The surface covered here spans a helix, nearby strands and several loops of a short-chain dehydrogenase-reductase protein from Alphaproteobacteria. The binder is an antibody Fv.

Target sequence: MPEDMNEAVSDILESGGDSLPDDIMVAAVENYVKHFNNGDYEGVTDLFAEKATVEDPIGTPIKNGKAEIKEFYKMSTQLGAQLALNGPVRAATNAAAFAFSVTTQSPQGNIQVDVIDTFKFDAEGKVTEMCAYWGQLNVKM

Starting design: VH: QVQLVQSGAEVKKPGASVKVSCKASGYYFFFPNDHWVRQAPGQGLEWMGYIDPENGDTKYNEKFRGKATMTSDTSASTAYMELSSLRSDDTAVYYCARGFILQFVLAYWGQGTTVTVSS VL: DIVMTQSPSTLSASVGDRVTITCKASQDINKWVAWYQQKPGKAPKLLISDASRLMSGVPSRFSGSGSGTEFTLTISSLQPDDFATYFCQQYSSTPLTFGQGTKLEIK

Predicted complex (target, then binder):
Amino acid sequence: MPEDMNEAVSDILESGGDSLPDDIMVAAVENYVKHFNNGDYEGVTDLFAEKATVEDPIGTPIKNGKAEIKEFYKMSTQLGAQLALNGPVRAATNAAAFAFSVTTQSPQGNIQVDVIDTFKFDAEGKVTEMCAYWGQLNVKM
Amino acid sequence: QVQLVQSGAEVKKPGASVKVSCKASGYYFFFPNDHWVRQAPGQGLEWMGYIDPENGDTKYNEKFRGKATMTSDTSASTAYMELSSLRSDDTAVYYCARGFILQFVLAYWGQGTTVTVSS
Amino acid sequence: DIVMTQSPSTLSASVGDRVTITCKASQDINKWVAWYQQKPGKAPKLLISDASRLMSGVPSRFSGSGSGTEFTLTISSLQPDDFATYFCQQYSSTPLTFGQGTKLEIK
Repeated sequence: MPEDMNEAVSDILESGGDSLPDDIMVAAVENYVKHFNNGDYEGVTDLFAEKATVEDPIGTPIKNGKAEIKEFYKMSTQLGAQLALNGPVRAATNAAAFAFSVTTQSPQGNIQVDVIDTFKFDAEGKVTEMCAYWGQLNVKM
Repeated sequence: QVQLVQSGAEVKKPGASVKVSCKASGYYFFFPNDHWVRQAPGQGLEWMGYIDPENGDTKYNEKFRGKATMTSDTSASTAYMELSSLRSDDTAVYYCARGFILQFVLAYWGQGTTVTVSS
Repeated sequence: DIVMTQSPSTLSASVGDRVTITCKASQDINKWVAWYQQKPGKAPKLLISDASRLMSGVPSRFSGSGSGTEFTLTISSLQPDDFATYFCQQYSSTPLTFGQGTKLEIK
């Protein structure tokens, strides 16, 4: 079990091709949350590659390239919302997935949205594709 | 860029009806409410109500209940407001506006539709 | 309904002046106030939400403050582009209500 299982897992992971160190991808996610929470939409945007895409939530118009992504985060960081990671970042090969809560105050009380994001990365550690998974069932008041 | 484009100006006689449209494009958030705001000539802003385009739920300012009817066509990304039994004091510019998710802060505004009611 | 009382109704000022516009609510509305700028023939533009949160792209010479029942909009150094009408709006409860407006005119 121990040595044979470890070798089998290692073989699976190596078959995925070129990969980023996990800590690079985890840091990108942590920086995303930090910049967003500080209202630093330029810091958020700087995490992305020039031709990256954002689909947030899934099923809405894709933001293509840094200019559109910057405008999206300029708007979304104005909501007075805070992001909090829920559990560990999942990172593999050149992608990460992470769960988080978005909270903001409203006249009717606090609003919470439970979200999962996925990031794909290029070889330089820039985000090339972001998808956000949430819908009406994830909005809690 | 989020844009709200409203239908053109209308001139009506007292007793008639008018239906104003508001087409949204470039919107990035999934569940915006469509608000309507009125501005009579030389006057301030009056909130008329909103409609939730996902389920058709409405909230009216009681001042406009029975005068205004708000509807939406989600497939066309278009909100509508119909004013009935027009009187001369219904002469105003009518704006559509959209807030952020679940909020009443009106971040996006249409260009306005002038409705003139003349006897 | 929550009444928003704006003062002054008209304000004459010169480029470079500091101006302050006040809005009083008829009841405690916490921080749930927005400020809008409107130029003739144009739709209102959102400047500030949550009493003090400056919208992206709004010049930093604009600021908001207040809580409870009294709120202010301040322009620290008036520019030519700032001559307009300004409205406060409460969103603590429906119906949403606006102040009557403050017309900021060139002196």

All structures and binding effects described here are computed predictions, not experimental findings. Numbering runs sequentially along each chain. Antibody residues are marked heavy or light, and unmarked residues belong to the target.

## Round 1: Two light-chain loops

Q: What follows from light Met55→Leu in CDR-L2 and light Tyr91→His in CDR-L3?

A: The pair is predicted to bind far more weakly. Beforehand, light Tyr91 rests against Pro107 and light Met55 grazes Gln78. Histidine may cover proline less well, but the variant has no reliable pose to check.

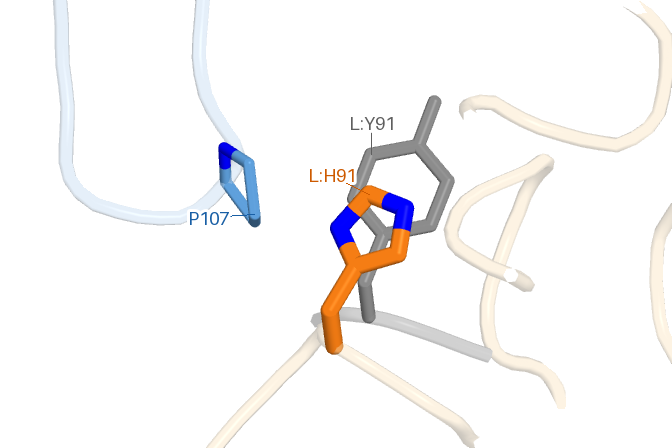
Light Tyr91→His beside Pro107, with the old side chain gray, the new one orange and the target blue. Throughout, dashed lines are the polar contacts of just the one model drawn; the text counts only contacts that most of the models share.

## Round 2: Heavy-chain aromatics

Q: How do heavy Tyr27→Met, Phe29→Leu and Phe31→Arg in CDR-H1 fare with heavy Tyr108→Arg in CDR-H3?

A: The calculation strongly disfavors them. Originally, heavy Phe29 meets Leu79, heavy Phe31 meets Trp134 and heavy Tyr108 meets Met75. Charged arginines probably suit these greasy partners poorly, though the new arrangement is uncertain.

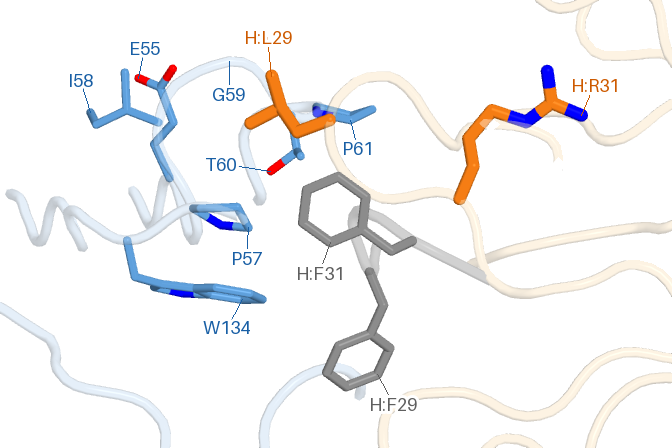
Heavy Phe29→Leu and Phe31→Arg, laid onto the earlier pose near Pro57 and Trp134.

## Round 3: Smaller side chains

Q: What about heavy Ile101→Ser, Phe104→Ser and Tyr108→Leu in CDR-H3, plus light Ser92→Ala?

A: Predicted binding is about unchanged, so the starting design stays. The pose shifts, losing heavy 108's contact with Met75 and light Ser56's hydrogen bond to Gln78. New packing, of heavy Phe30 on Leu79 and light Arg53 on Gly80, may compensate.

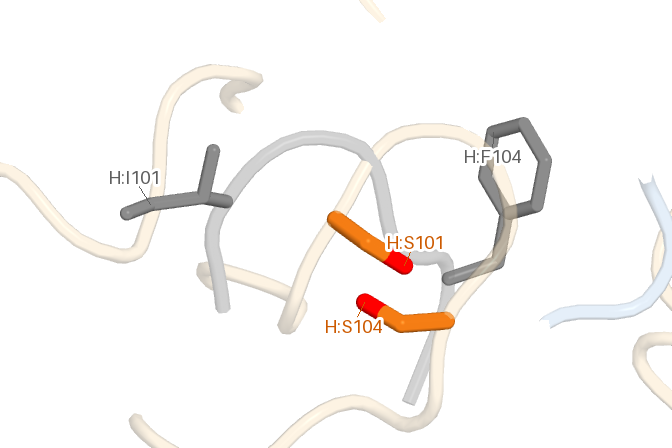
Heavy Ile101→Ser and Phe104→Ser, with the old binder laid onto the new pose.

## Round 4: CDR-H3 and CDR-L1

Q: What happens with heavy Ile101→Leu and Gln103→Phe, plus light Asn30→Arg and Trp32→Phe?

A: Much worse binding is predicted, with no dependable pose. Of the original residues, only light Trp32 makes substantial contact, lying along Gln105, Ser106 and Pro107. A smaller ring may cover that stretch less fully.

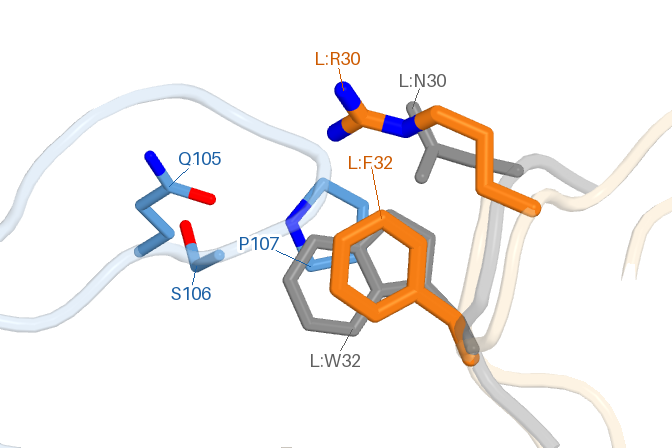
Light Trp32→Phe and Asn30→Arg with Gln105, Ser106 and Pro107.

## Round 5: Facing the helix

Q: How does the design respond to heavy Tyr28→Gln and Phe100→Arg?

A: It is predicted to bind far more weakly. Heavy Tyr28 originally lies against Lys63, Phe72 and Met75, and heavy Phe100 against Leu79. The variant cannot be placed confidently, but polar replacements plausibly mismatch this largely hydrophobic patch.

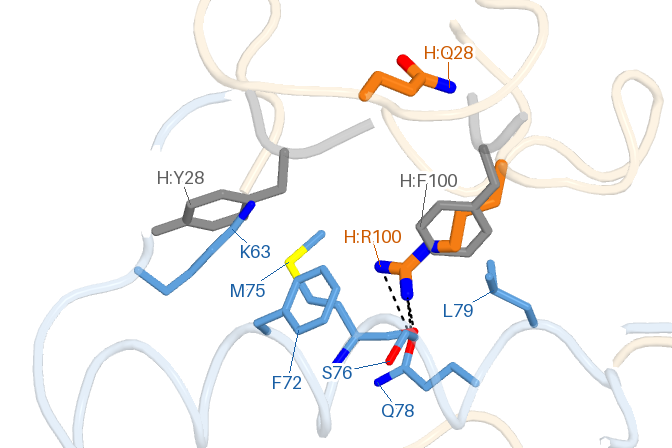
Heavy Phe100→Arg and Tyr28→Gln near Lys63, Phe72, Met75 and Leu79.

## Round 6: Rings and charges

Q: What comes of heavy Tyr27→Trp with light Lys31→Asn, Arg53→Ala and Tyr91→Trp?

A: This set is strongly disfavored by the calculation. In the starting design, light Lys31 hydrogen-bonds to Gln105, which a shorter asparagine might not reach. Without a trustworthy structure, no single swap can be blamed.

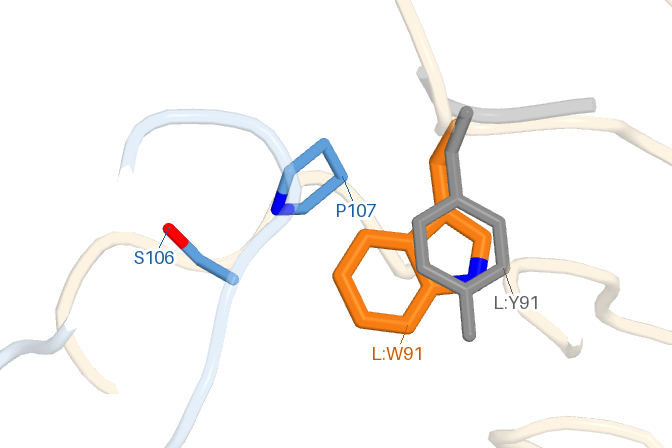
Light Tyr91→Trp beside Ser106 and Pro107.

## Round 7: Two glycines

Q: What do light Ser56→Gly and Ser92→Gly do?

A: The variant is predicted to bind worse, and its placement is unclear. Light Ser56 normally nestles against Lys74 and Gln78, hydrogen-bonding to the latter through its own backbone. Glycine removes the side chain and may loosen the loop.

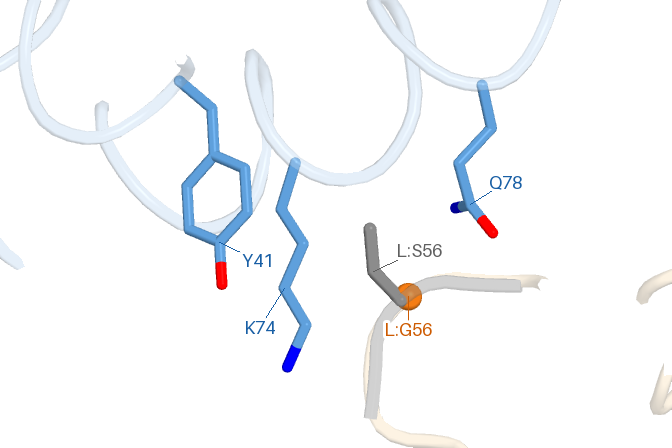
Light Ser56→Gly, laid onto the earlier pose near Tyr41, Lys74 and Gln78.

## Round 8: Three phenylalanines

Q: How do heavy Tyr28→Phe and Ile101→Phe fare with light Tyr91→Phe and Ser92→Asn?

A: Predicted to bind more tightly, this becomes the best design so far. Heavy 101, previously without a steady partner, brushes Leu79 and Val113, while heavy 28 keeps only a faint touch on Met75. Light Phe91 still covers Pro107, and light Asn92 skims Pro107 and Gln108.

The benefit may arise elsewhere: heavy Phe29 gains Phe72, and light Arg53 meets Gly80 and hydrogen-bonds to the Gln78 backbone.

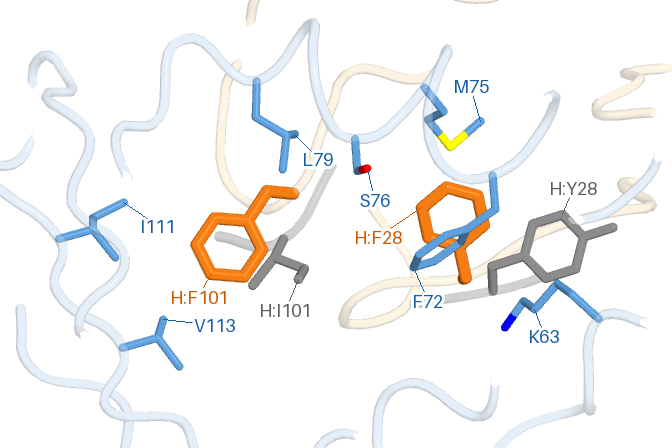
Heavy Tyr28→Phe and Ile101→Phe with Phe72, Met75, Leu79 and Val113.

## Round 9: Four different loops

Q: What follows from heavy Gln103→Leu with light Trp32→Asn, Arg53→Asn and Asn92→Ile?

A: Far weaker binding is predicted, and the pose is unresolved. Before the swaps, heavy Gln103 and light Arg53 hydrogen-bond to the backbones of Leu79 and Gln78, respectively. Leucine's side chain cannot do this, and the asparagines probably lack arginine's reach and tryptophan's breadth.

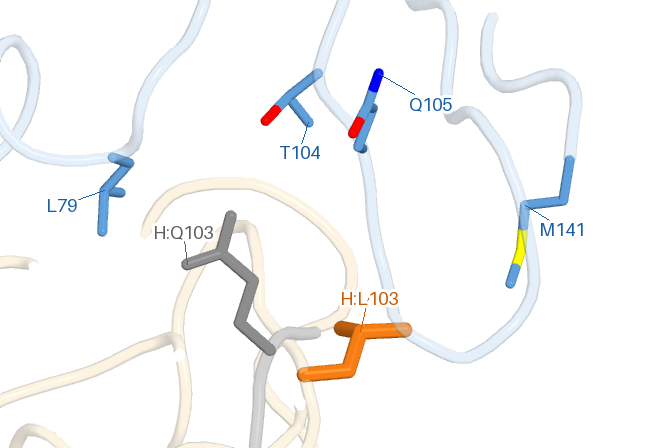
Heavy Gln103→Leu among Leu79, Thr104, Gln105 and Met141.

## Round 10: Revisiting positions

Q: What about heavy Phe28→Tyr and Asn55→Asp (CDR-H2), with light Trp32→Phe and Met55→Ala?

A: The calculation strongly disfavors them and settles on no clear pose. As in round 4, light Trp32 gives up its broad ring against Gln105 through Pro107. That makes it a suspect, although neither round isolates it.

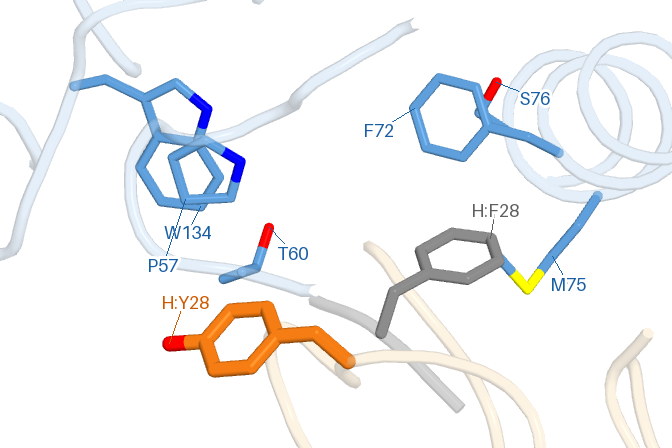
Heavy Phe28→Tyr with Pro57, Phe72, Met75 and Trp134.

## Round 11: Both CDR3 loops

Q: How does the design respond to heavy Gln103→Arg and light Phe91→Trp?

A: It is predicted to bind better, and both swaps carry forward. Heavy Arg103 keeps the hydrogen bond to the Leu79 backbone, adds one to the Gln105 backbone and leans on Thr104. Its length and multiple donors seem suited to bridging them.

Light Trp91 stays on Pro107. It also appears in round 6, so a disfavored set need not rule out each member.

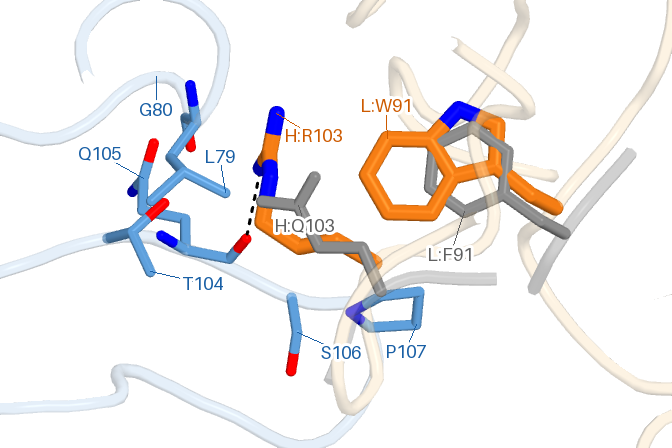
Heavy Gln103→Arg and light Phe91→Trp with Leu79, Thr104, Gln105 and Pro107.

## Round 12: Heavy loops and CDR-L2

Q: What happens with heavy Phe28→Lys and Arg103→Ser, plus light Arg53→Asn and Ser56→Trp?

A: The variant is predicted to bind far worse. The pose shifts, both arginines' hydrogen bonds to the target backbone vanish, and heavy Phe30 leaves Leu79 and Val113. New hydrogen bonds, from light Trp56 to Tyr41 and the heavy Lys28 backbone to Lys63, apparently cannot compensate.

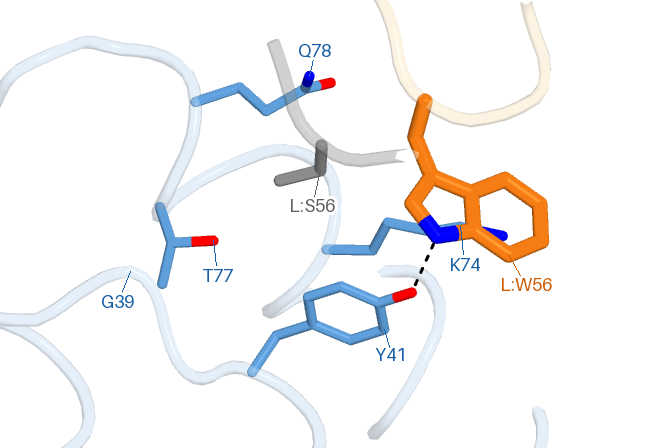
Light Ser56→Trp near Tyr41, Lys74 and Gln78.

## Round 13: Histidine and glutamine

Q: What do heavy Ala107→His in CDR-H3 and light Met55→Gln do?

A: Predicted binding stays about level, and neither is kept. Heavy His107 settles against Gln78 and Leu79, but light 55 eases off Gln78, and heavy Leu102 loses Gln108 and Ile111. Gains and losses may cancel.

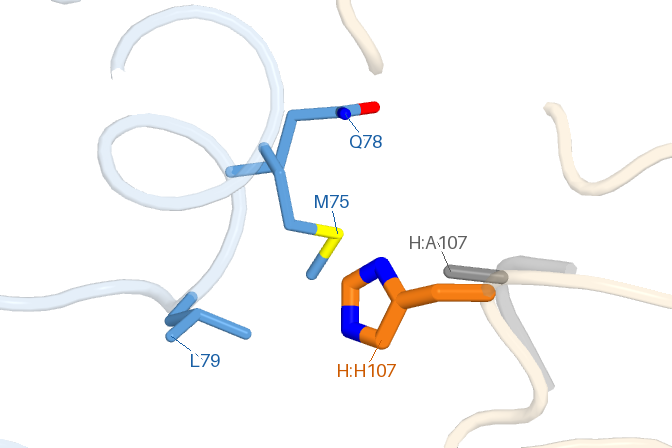
Heavy Ala107→His beside Met75, Gln78 and Leu79.

## Round 14: Histidine and leucine

Q: What if heavy Ala107→His comes with heavy Phe31→Leu?

A: This pair is favored by the calculation and kept. Heavy Leu31 retains Trp134 and Val139, while heavy His107 reaches Leu79. Heavy Phe101 gains packing on Leu79, Val102 and Thr104, perhaps outweighing contacts lost by heavy Phe29 and Phe30. Neither swap is tested alone.

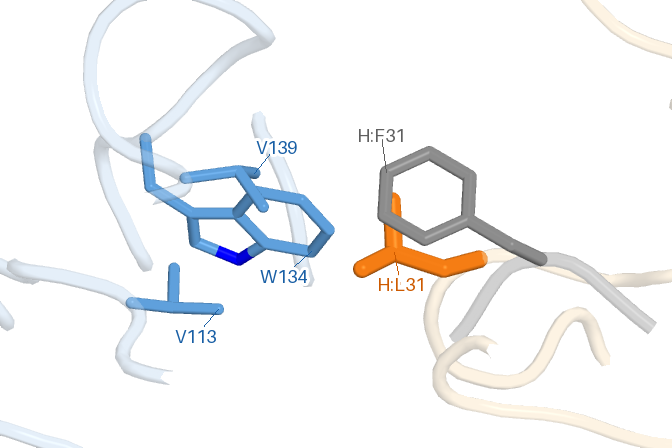
Heavy Phe31→Leu with Val113, Trp134 and Val139.

## The resulting design

Round 14 gives the best design overall, predicted to bind far more tightly than the start, with a confidently modelled interface. It carries heavy Tyr28→Phe, Phe31→Leu, Ile101→Phe, Gln103→Arg and Ala107→His, plus light Tyr91→Trp and Ser92→Asn.

Final design: VH: QVQLVQSGAEVKKPGASVKVSCKASGYFFFLPNDHWVRQAPGQGLEWMGYIDPENGDTKYNEKFRGKATMTSDTSASTAYMELSSLRSDDTAVYYCARGFFLRFVLHYWGQGTTVTVSS VL: DIVMTQSPSTLSASVGDRVTITCKASQDINKWVAWYQQKPGKAPKLLISDASRLMSGVPSRFSGSGSGTEFTLTISSLQPDDFATYFCQQWNSTPLTFGQGTKLEIK

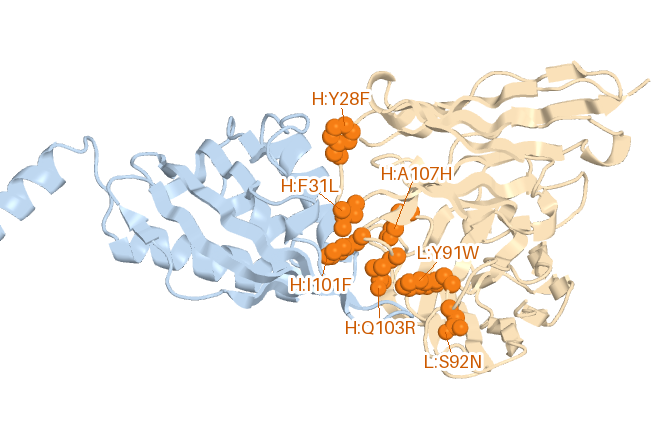
The final complex, with the target pale blue, the binder pale orange and side chains that differ from the start as orange spheres.

## What this target wants

The predictions favor hydrophobic cover for Phe72, Met75 and Leu79 from rings at heavy 29, 30, 100 and 108, joined by heavy His107. Heavy Phe101 extends that cover to Val102, Ile111 and Val113, while leucine suffices at heavy 31 against Trp134. Broad tryptophans at light 32 and 91 suit the loop around Pro107.

The favored polar links run from heavy Arg103 to the Leu79 and Gln105 backbones, light Lys31 to Gln105, and the light Ser56 backbone to Gln78.

Although the swaps always come in groups, the predictions argue against charged replacements for the heavy chain's contacting rings, shrinking light Trp32, shortening light Arg53 or heavy Arg103, and pairing glycines at light 56 and 92.